Mutations in a minibinder against a Parachlamydiales antibiotic biosynthesis monooxygenase

The starting design is a 78-residue helical minibinder, modelled against an antibiotic biosynthesis monooxygenase from Parachlamydiales, or possibly one domain of it.

Target sequence: MFAVIYRGYVKTGCEAYYLECWTTVASYFVEECGALGSTLHKTDEGMWIAYSKWPDKATRDALWSSGKGEANAKLPLHVQEAINGLKLCLEEEKLLPEICMEVLEEIAPRRF

Starting binder: QSAREREEKRERARFKGRMVTRHVAREKGGISPEEQRRLESYMEREILARLEANDFSPEEKFPFVSAFLNEAAERFAQ

The predicted pose of the binder on its target:
């Protein structure tokens, strides 16, 4: 199981649009592309952090072109537009590299 | 404009209307399914009208959507 952390800073006034673009993309990935779940966070210091799980890295990588951050042209138009919205909302001078991880163990609360 | 271009504008308006509605629902802590359907339909029509009238260039698209999200939040507070 593969997981990835994305980190960045959202431009002032773009927070709502970033959140909605992220929700659009993440929902599509879970519903149509085999993603295993995603969570978006904001730290007390103002960093925006997304955590995403996938069956493997290849499944995640298939959704992107060979260029980093470029959407696969076969994604629906509205998903491609939402991905572009994410890029437009981010402070480019504060971009941080993704962190790729192997999931070793996962503990979840009991369901009722 | 071609039939394909008209359909793309409708698709864009529909999904942006869903974005706005989801944002309003967050600000209110939820909305009923009926309120959701009404707001989605309303926002789709408003966004499509702006797209058809060419009220903004591609470069202006980003500020337009931000303004609609802010306006929807203000209406939600009522």
């Amino acid at each position: 199981m593969f997981a990835v952390i994305y980190r960045g800073y959202v431009k002032t006034g773009c927070e709502a649009y970033y959140l909605e673009c992220w929700t659009t993309v993440a929902s599509y990935f879970v519903e149509e592309c085999g993603a295993l779940g995603s969570t978006l966070h904001k730290t007390d210091e103002g960093m925006w952090i997304a955590y995403s799980k996938w069956p493997d890295k290849a499944t995640r990588d298939a959704l992107w072109s060979s260029g980093k951050g470029e959407a696969n042209a076969k994604l629906p138009l509205h998903v491609q537009e939402a991905i572009n919205g994410l890029k437009l909302c981010l402070e480019e001078e504060k971009l941080l590299p993704e962190i790729c991880m192997e999931v070793l163990e996962e503990i979840a609360p009991r369901r009722f | 404009q071609s039939a394909r271009e008209r359909e793309e504008k409708r698709e864009r308006a529909r999904f942006k209307g869903r974005m706005v509605t989801r944002h309003v629902a967050r600000e209110k802590g939820g909305i009923s399914p009926e309120e959701q359907r009404r707001l989605e339909s309303y926002m789709e029509r408003e966004i499509l009208a702006r797209l058809e009238a060419n009220d903004f260039s591609p470069e202006e698209k980003f500020p337009f959507v931000s303004a609609f999200l802010n306006e929807a939040a203000e209406r939600f507070a009522q």

Binder helix 1 lies across two target helices, reaching Leu77, His78 and Glu81 on one and Ala16 through Thr24 on the other. Its arginines and a lysine pair with target Glu20 and Glu81. Binder helix 3 rests on target Tyr17 and a patch formed with Cys14, Leu88 and Cys89. All structures and binding changes here are computed predictions, not experimental observations. Each trial mutates the parent, the best design so far.

Trial 1. With p.Phe15Asp + p.Arg26His, predicted binding is greatly reduced. The variant has no reliable placement. In the parent, binder Phe15 leans against target His78, while binder Arg26 touches target Leu19, pairs with Glu20 and hydrogen-bonds to Thr23. Losing either the aromatic ring or the long cation could be responsible.

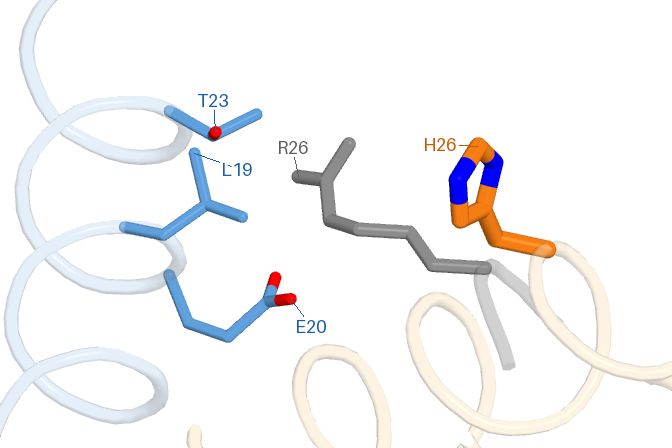
Close-up of p.Arg26His laid onto the parent's pose near target Leu19, Glu20 and Thr23, with the old side chain gray, the new one orange and target residues blue. The close-ups each come from a single predicted structure, whose polar contacts are dashed; the text counts only contacts that most of the models share.

Trial 2. p.Phe62Met improves the modelled interface greatly and becomes the parent. This helix 3 position touches target Cys14, Tyr17, Leu88 and Cys89 both before and after, so the flexible methionine may simply fit this nonpolar patch better here. Binder His23 also gains a hydrogen bond to target Glu20.

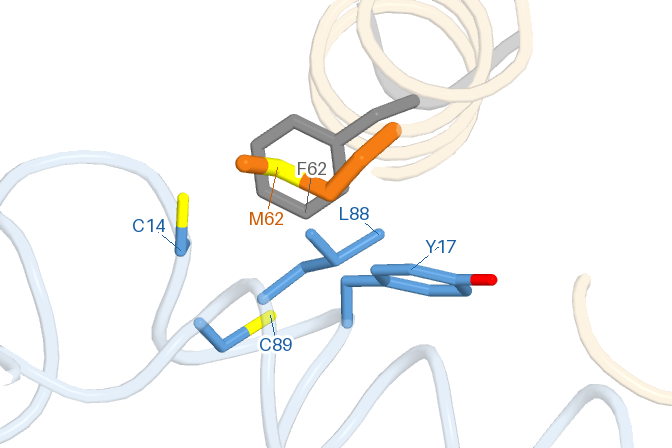
p.Phe62Met with target Cys14, Tyr17, Leu88 and Cys89.

Trial 3. Computed binding goes down sharply with p.Arg50Asp, leaving no dependable pose. Binder Arg50, in helix 2, has no persistent target contact, so the interface offers no explanation. The charge reversal may disturb the binder itself.

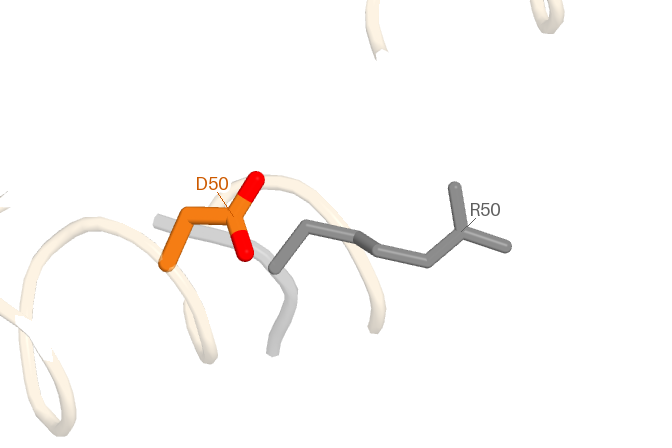
p.Arg50Asp laid onto the parent's pose, with no target residue near enough to draw.

Trial 4. For p.Arg12Leu, predicted affinity is much lower. Leucine still touches target Glu81 but cannot form the arginine's salt bridge. Binder Lys16 loses its bridge to Glu81 too, and binder Asn70 its hydrogen bond to the target Gly13 backbone. In this setting, nonpolar contact apparently fails to replace those bonds.

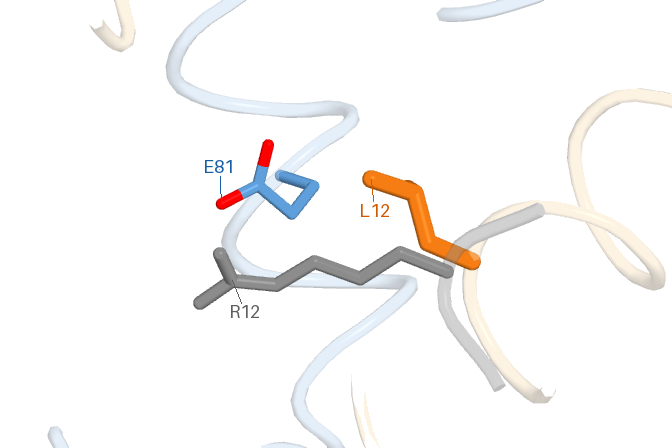
p.Arg12Leu beside target Glu81.

Trial 5. Under p.Ser66Thr + p.Asn70Glu, the modelled interface deteriorates severely and the binder's placement becomes uncertain. Both original helix 3 residues hydrogen-bond to the backbone of target Gly13, in a loop. Threonine may crowd the spot, or glutamate may fail for lack of a hydrogen-bond donor; the trial cannot separate the two.

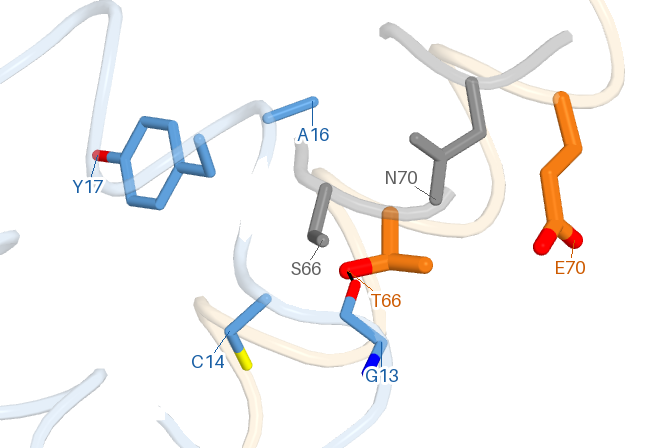
p.Ser66Thr + p.Asn70Glu near target Gly13, Cys14, Ala16 and Tyr17.

Trial 6. p.Met19Ile leaves predicted binding greatly reduced, with no trustworthy pose. Binder Met19 extends from helix 1 to target Tyr17, Glu20 and Cys21. A shorter, branched side chain may fit poorly in this parent.

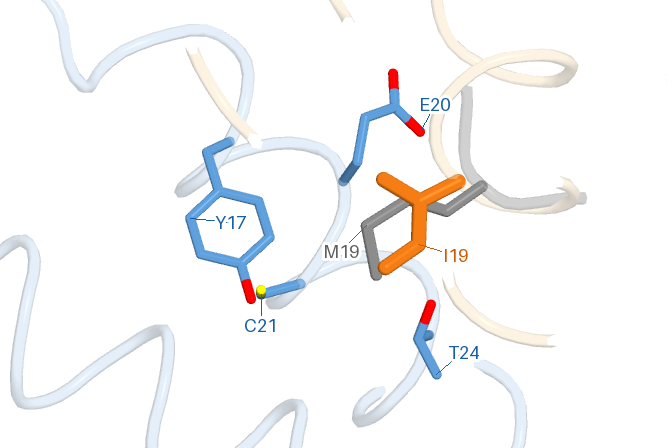
p.Met19Ile laid onto the parent's pose near target Tyr17, Glu20, Cys21 and Thr24.

Trial 7. With p.Pro58Ala, computed binding goes down. Both residues only graze target Leu88. Farther away, binder Lys16 loses its salt bridge to target Glu81, and binder His23 its Ala16 contact and Glu20 hydrogen bond, suggesting an indirect effect on how the helices sit.

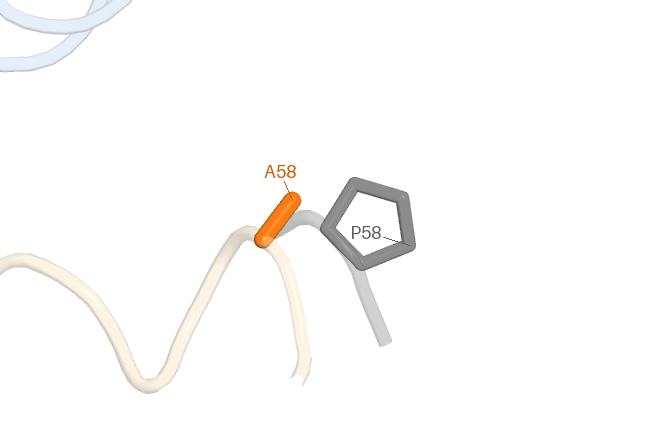
p.Pro58Ala, with no target residue near enough to draw.

Trial 8. p.Leu69Met leaves predicted binding essentially unchanged, and the parent stays. Methionine keeps leucine's contacts with target Ala16 and Tyr17 and adds Glu20. Binder His23 and Asn70 lose their hydrogen bonds, which may offset the extra reach.

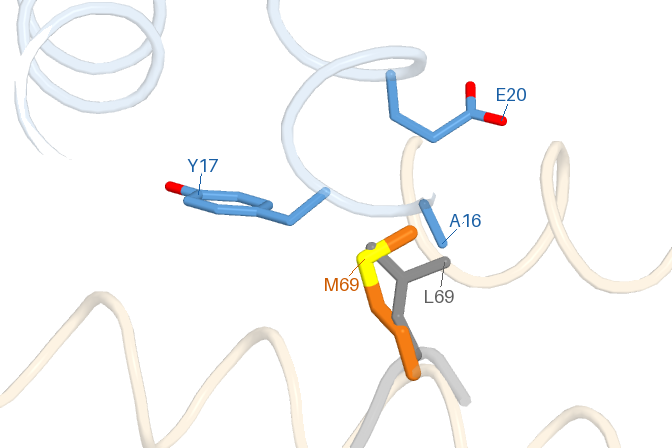
p.Leu69Met with target Ala16, Tyr17 and Glu20.

Trial 9. Predicted affinity is much higher with p.Arg12Leu + p.Lys16Phe + p.Tyr42Leu, the new parent. Two salt bridges to target Glu81 give way to packing: binder Leu12 touches target Leu77 and Glu81, and binder Phe16 lies against Glu81. Binder Glu8 and Glu11 now reach target Leu77, and binder Phe15 reaches Thr24. Because p.Arg12Leu alone fares badly, its companions matter. Phe16 may complete a nonpolar face, although binder position 42, with no lasting target contact in either form, could act through the fold.

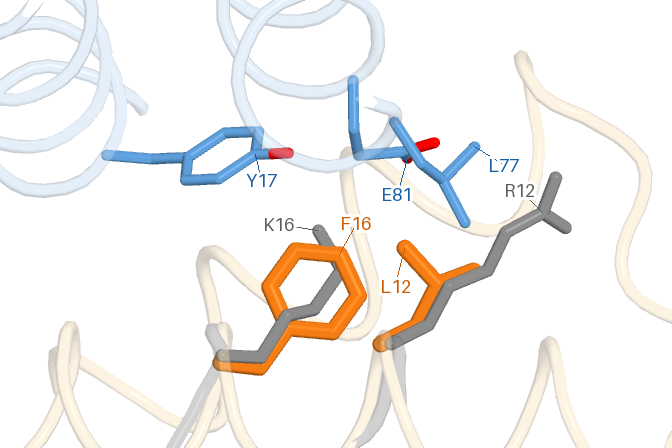
p.Arg12Leu + p.Lys16Phe near target Tyr17, Leu77 and Glu81.

Trial 10. With p.Met19Ile + p.Lys61Arg, the modelled interface improves, and both mutations are carried forward. Binder Ile19 retains target Tyr17 and Glu20 but loses Cys21. Binder Arg61 keeps lysine's salt bridge to target Glu81 without its packing contact, and binder Leu69 gains target Glu20. Given trial 6, isoleucine's fit appears to depend on the remodelled helix 1 or on Arg61.

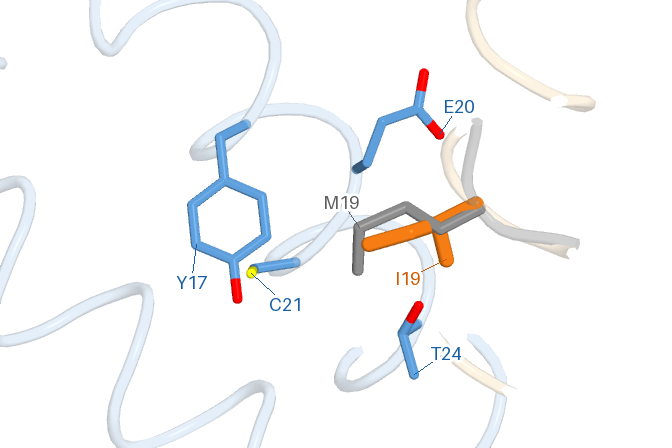
p.Met19Ile with target Tyr17, Glu20, Cys21 and Thr24.

Trial 11. p.Glu11Arg + p.Met62Phe sends computed binding down steeply. Binder Arg11 leaves target Leu77 for a salt bridge with Glu81, while binder Phe62 touches the same residues as methionine. Binder Glu8 and Leu12 also lose target Leu77, and binder Phe15 loses Thr24. The new bridge may not repay that lost packing.

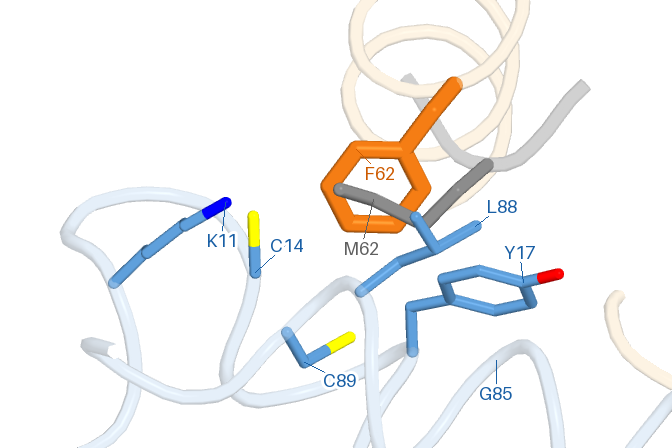
p.Met62Phe amid target Lys11, Cys14, Tyr17, Gly85, Leu88 and Cys89.

Trial 12. Predicted binding is about unchanged by p.Arg18Thr + p.Pro58Ser, which is not kept. Binder position 18 loses a glancing contact with target His78, and binder Ser58 brushes target Asn84 as well as Leu88. Both sit at the rim, which may explain the tolerance, though alanine at 58 is costly in an earlier parent.

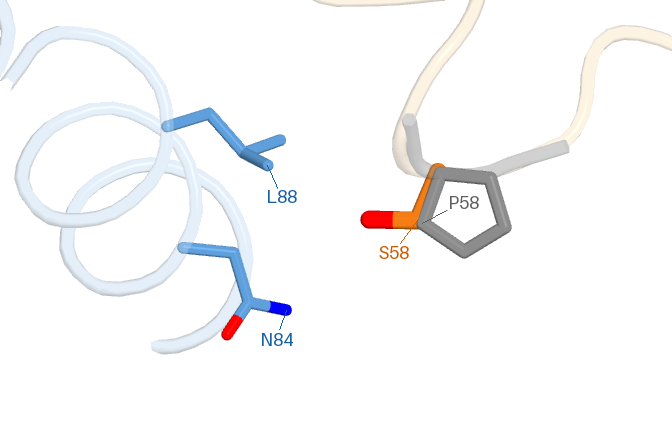
p.Pro58Ser near target Asn84 and Leu88.

Trial 13. p.Phe15Trp makes little difference to predicted affinity and is set aside. Tryptophan preserves contact with target Thr24, His78 and Glu81, adds Ala82 and hydrogen-bonds to Thr24. There seems to be room for a larger ring, but no net reward.

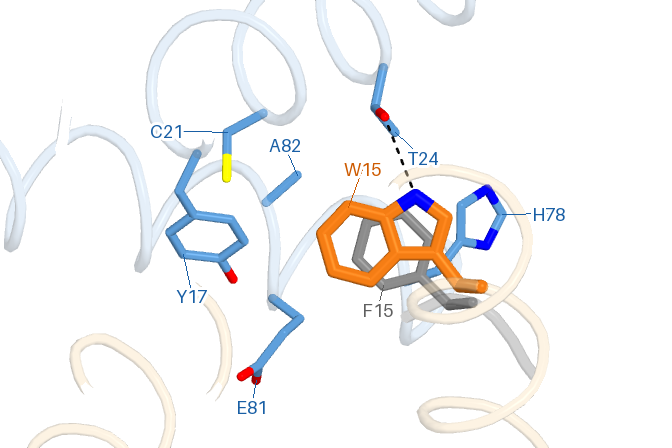
p.Phe15Trp among target Tyr17, Cys21, Thr24, His78, Glu81 and Ala82.

Trial 14. With p.Phe16Tyr + p.Met62Phe + p.Pro63Arg, computed binding holds roughly level, so the parent remains. Binder Tyr16 adds a hydrogen bond to target Glu81, binder Phe62 keeps methionine's contacts, and binder position 63 makes no lasting contact either way. Phenylalanine at 62 is thus tolerable in this company, perhaps because the other mutations offset a cost.

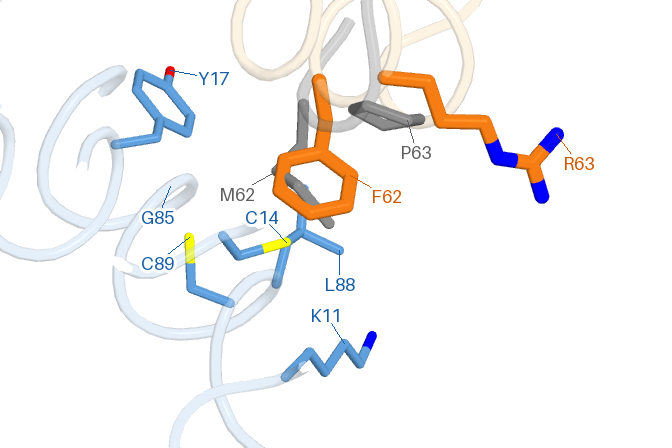
p.Met62Phe + p.Pro63Arg near target Lys11, Cys14, Tyr17, Gly85, Leu88 and Cys89.

Trial 15. The modelled interface deteriorates badly with p.Glu8Asp + p.Glu59Asp + p.Arg61Glu. Binder Asp8 still touches target Leu77, but position 61 loses its salt bridge to target Glu81. Binder Asp59 meets target Asn84 and Leu88, yet brings negative charge close to Glu81. The pose shifts, and binder Arg22 loses its Thr23 contact and its bond to the Glu20 backbone. Charge repulsion is a plausible cause.

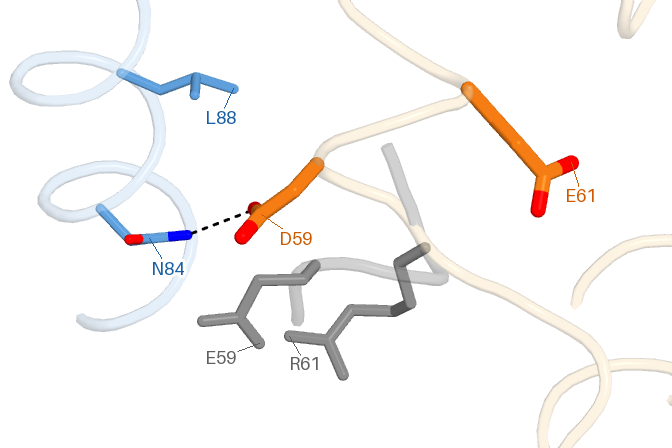
p.Glu59Asp + p.Arg61Glu near target Asn84 and Leu88, with the parent laid onto the new pose.

Trial 16. For p.Arg22Glu + p.Arg61Lys + p.Val65Met, predicted affinity is far lower, and no convincing pose emerges. Binder Arg22 normally holds the side chain and backbone of target Glu20, along with Thr23 and Thr24, so an acid there is the likeliest culprit. Lysine at 61 preserves the charge facing target Glu81, while methionine at 65 could crowd target Tyr17. No mutation is isolated.

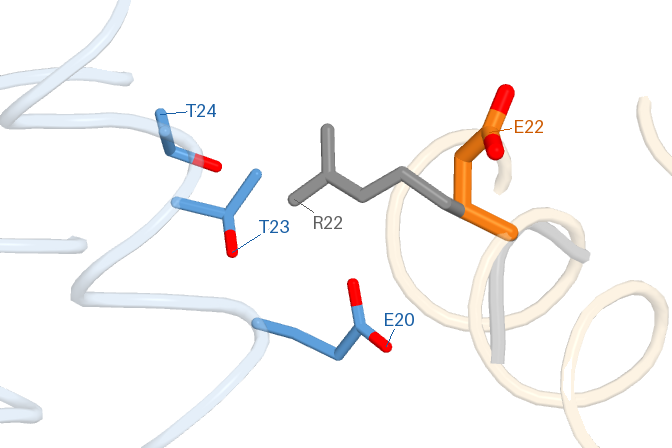
p.Arg22Glu laid onto the parent's pose near target Glu20, Thr23 and Thr24.

Trial 17. p.His23Arg greatly reduces predicted binding, and the complex cannot be reliably placed. Binder His23 nestles against target Ala16 and Glu20. Although arginine complements that glutamate's charge, it may be too long, or crowd binder Arg22 and Arg26, which already pair with it.

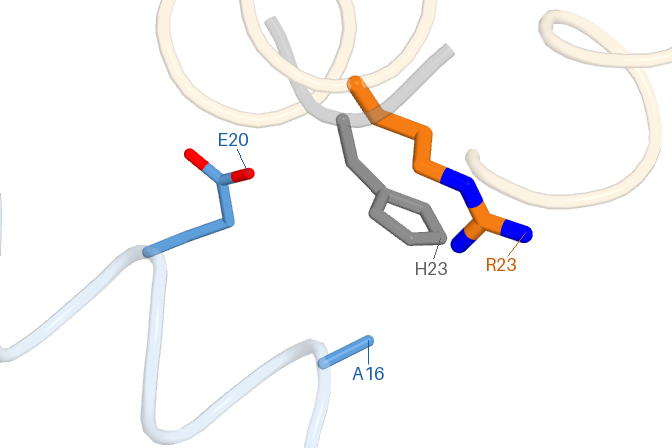
p.His23Arg beside target Ala16 and Glu20.

The best design overall is that of trial 10, carrying p.Arg12Leu + p.Lys16Phe + p.Met19Ile + p.Tyr42Leu + p.Lys61Arg + p.Phe62Met. Its interface is modelled with confidence, and its predicted affinity is much higher than the starting design's.

Final binder: QSAREREEKRELARFFGRIVTRHVAREKGGISPEEQRRLESLMEREILARLEANDFSPEERMPFVSAFLNEAAERFAQ

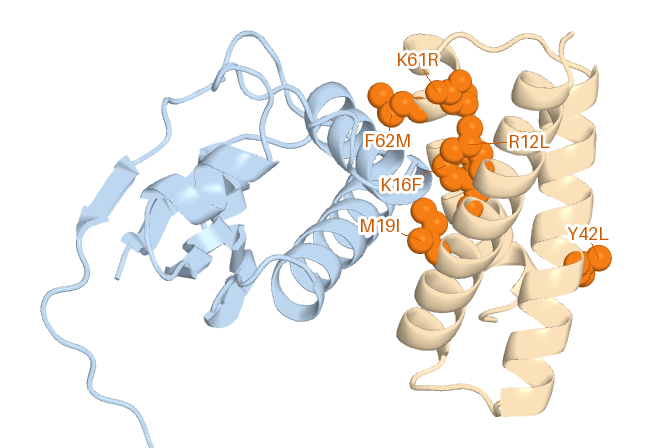
The whole final complex, with the target pale blue, the binder pale orange and side chains that differ from the start as orange spheres.

Against this target, the predictions favor nonpolar packing bordered by well-placed positive charges. Binder helix 1 does best with Leu12 and Phe16 together near target Leu77 and Glu81, an aromatic ring at 15, and methionine or isoleucine at 19, depending on the surrounding sequence. Binder Arg22 and Arg26 pair with target Glu20, with compact His23 alongside. On helix 3, the predictions favor a cation at 61 for target Glu81, methionine at 62 for the patch of target Cys14, Tyr17, Leu88 and Cys89, and aliphatic residues at 65 and 69 over Tyr17. Binder Ser66 and Asn70 supply hydrogen bonds to the target Gly13 backbone.

The predictions disfavor variants that put acids at binder positions 15, 22, 61 or 70, though each is tested only alongside other mutations. They also disfavor arginine at 23, aspartate at 50, alanine at 58, and leucine at 12 introduced alone. Extra contacts do not guarantee better predicted binding, and a mutation that fares poorly by itself can belong to a better combination.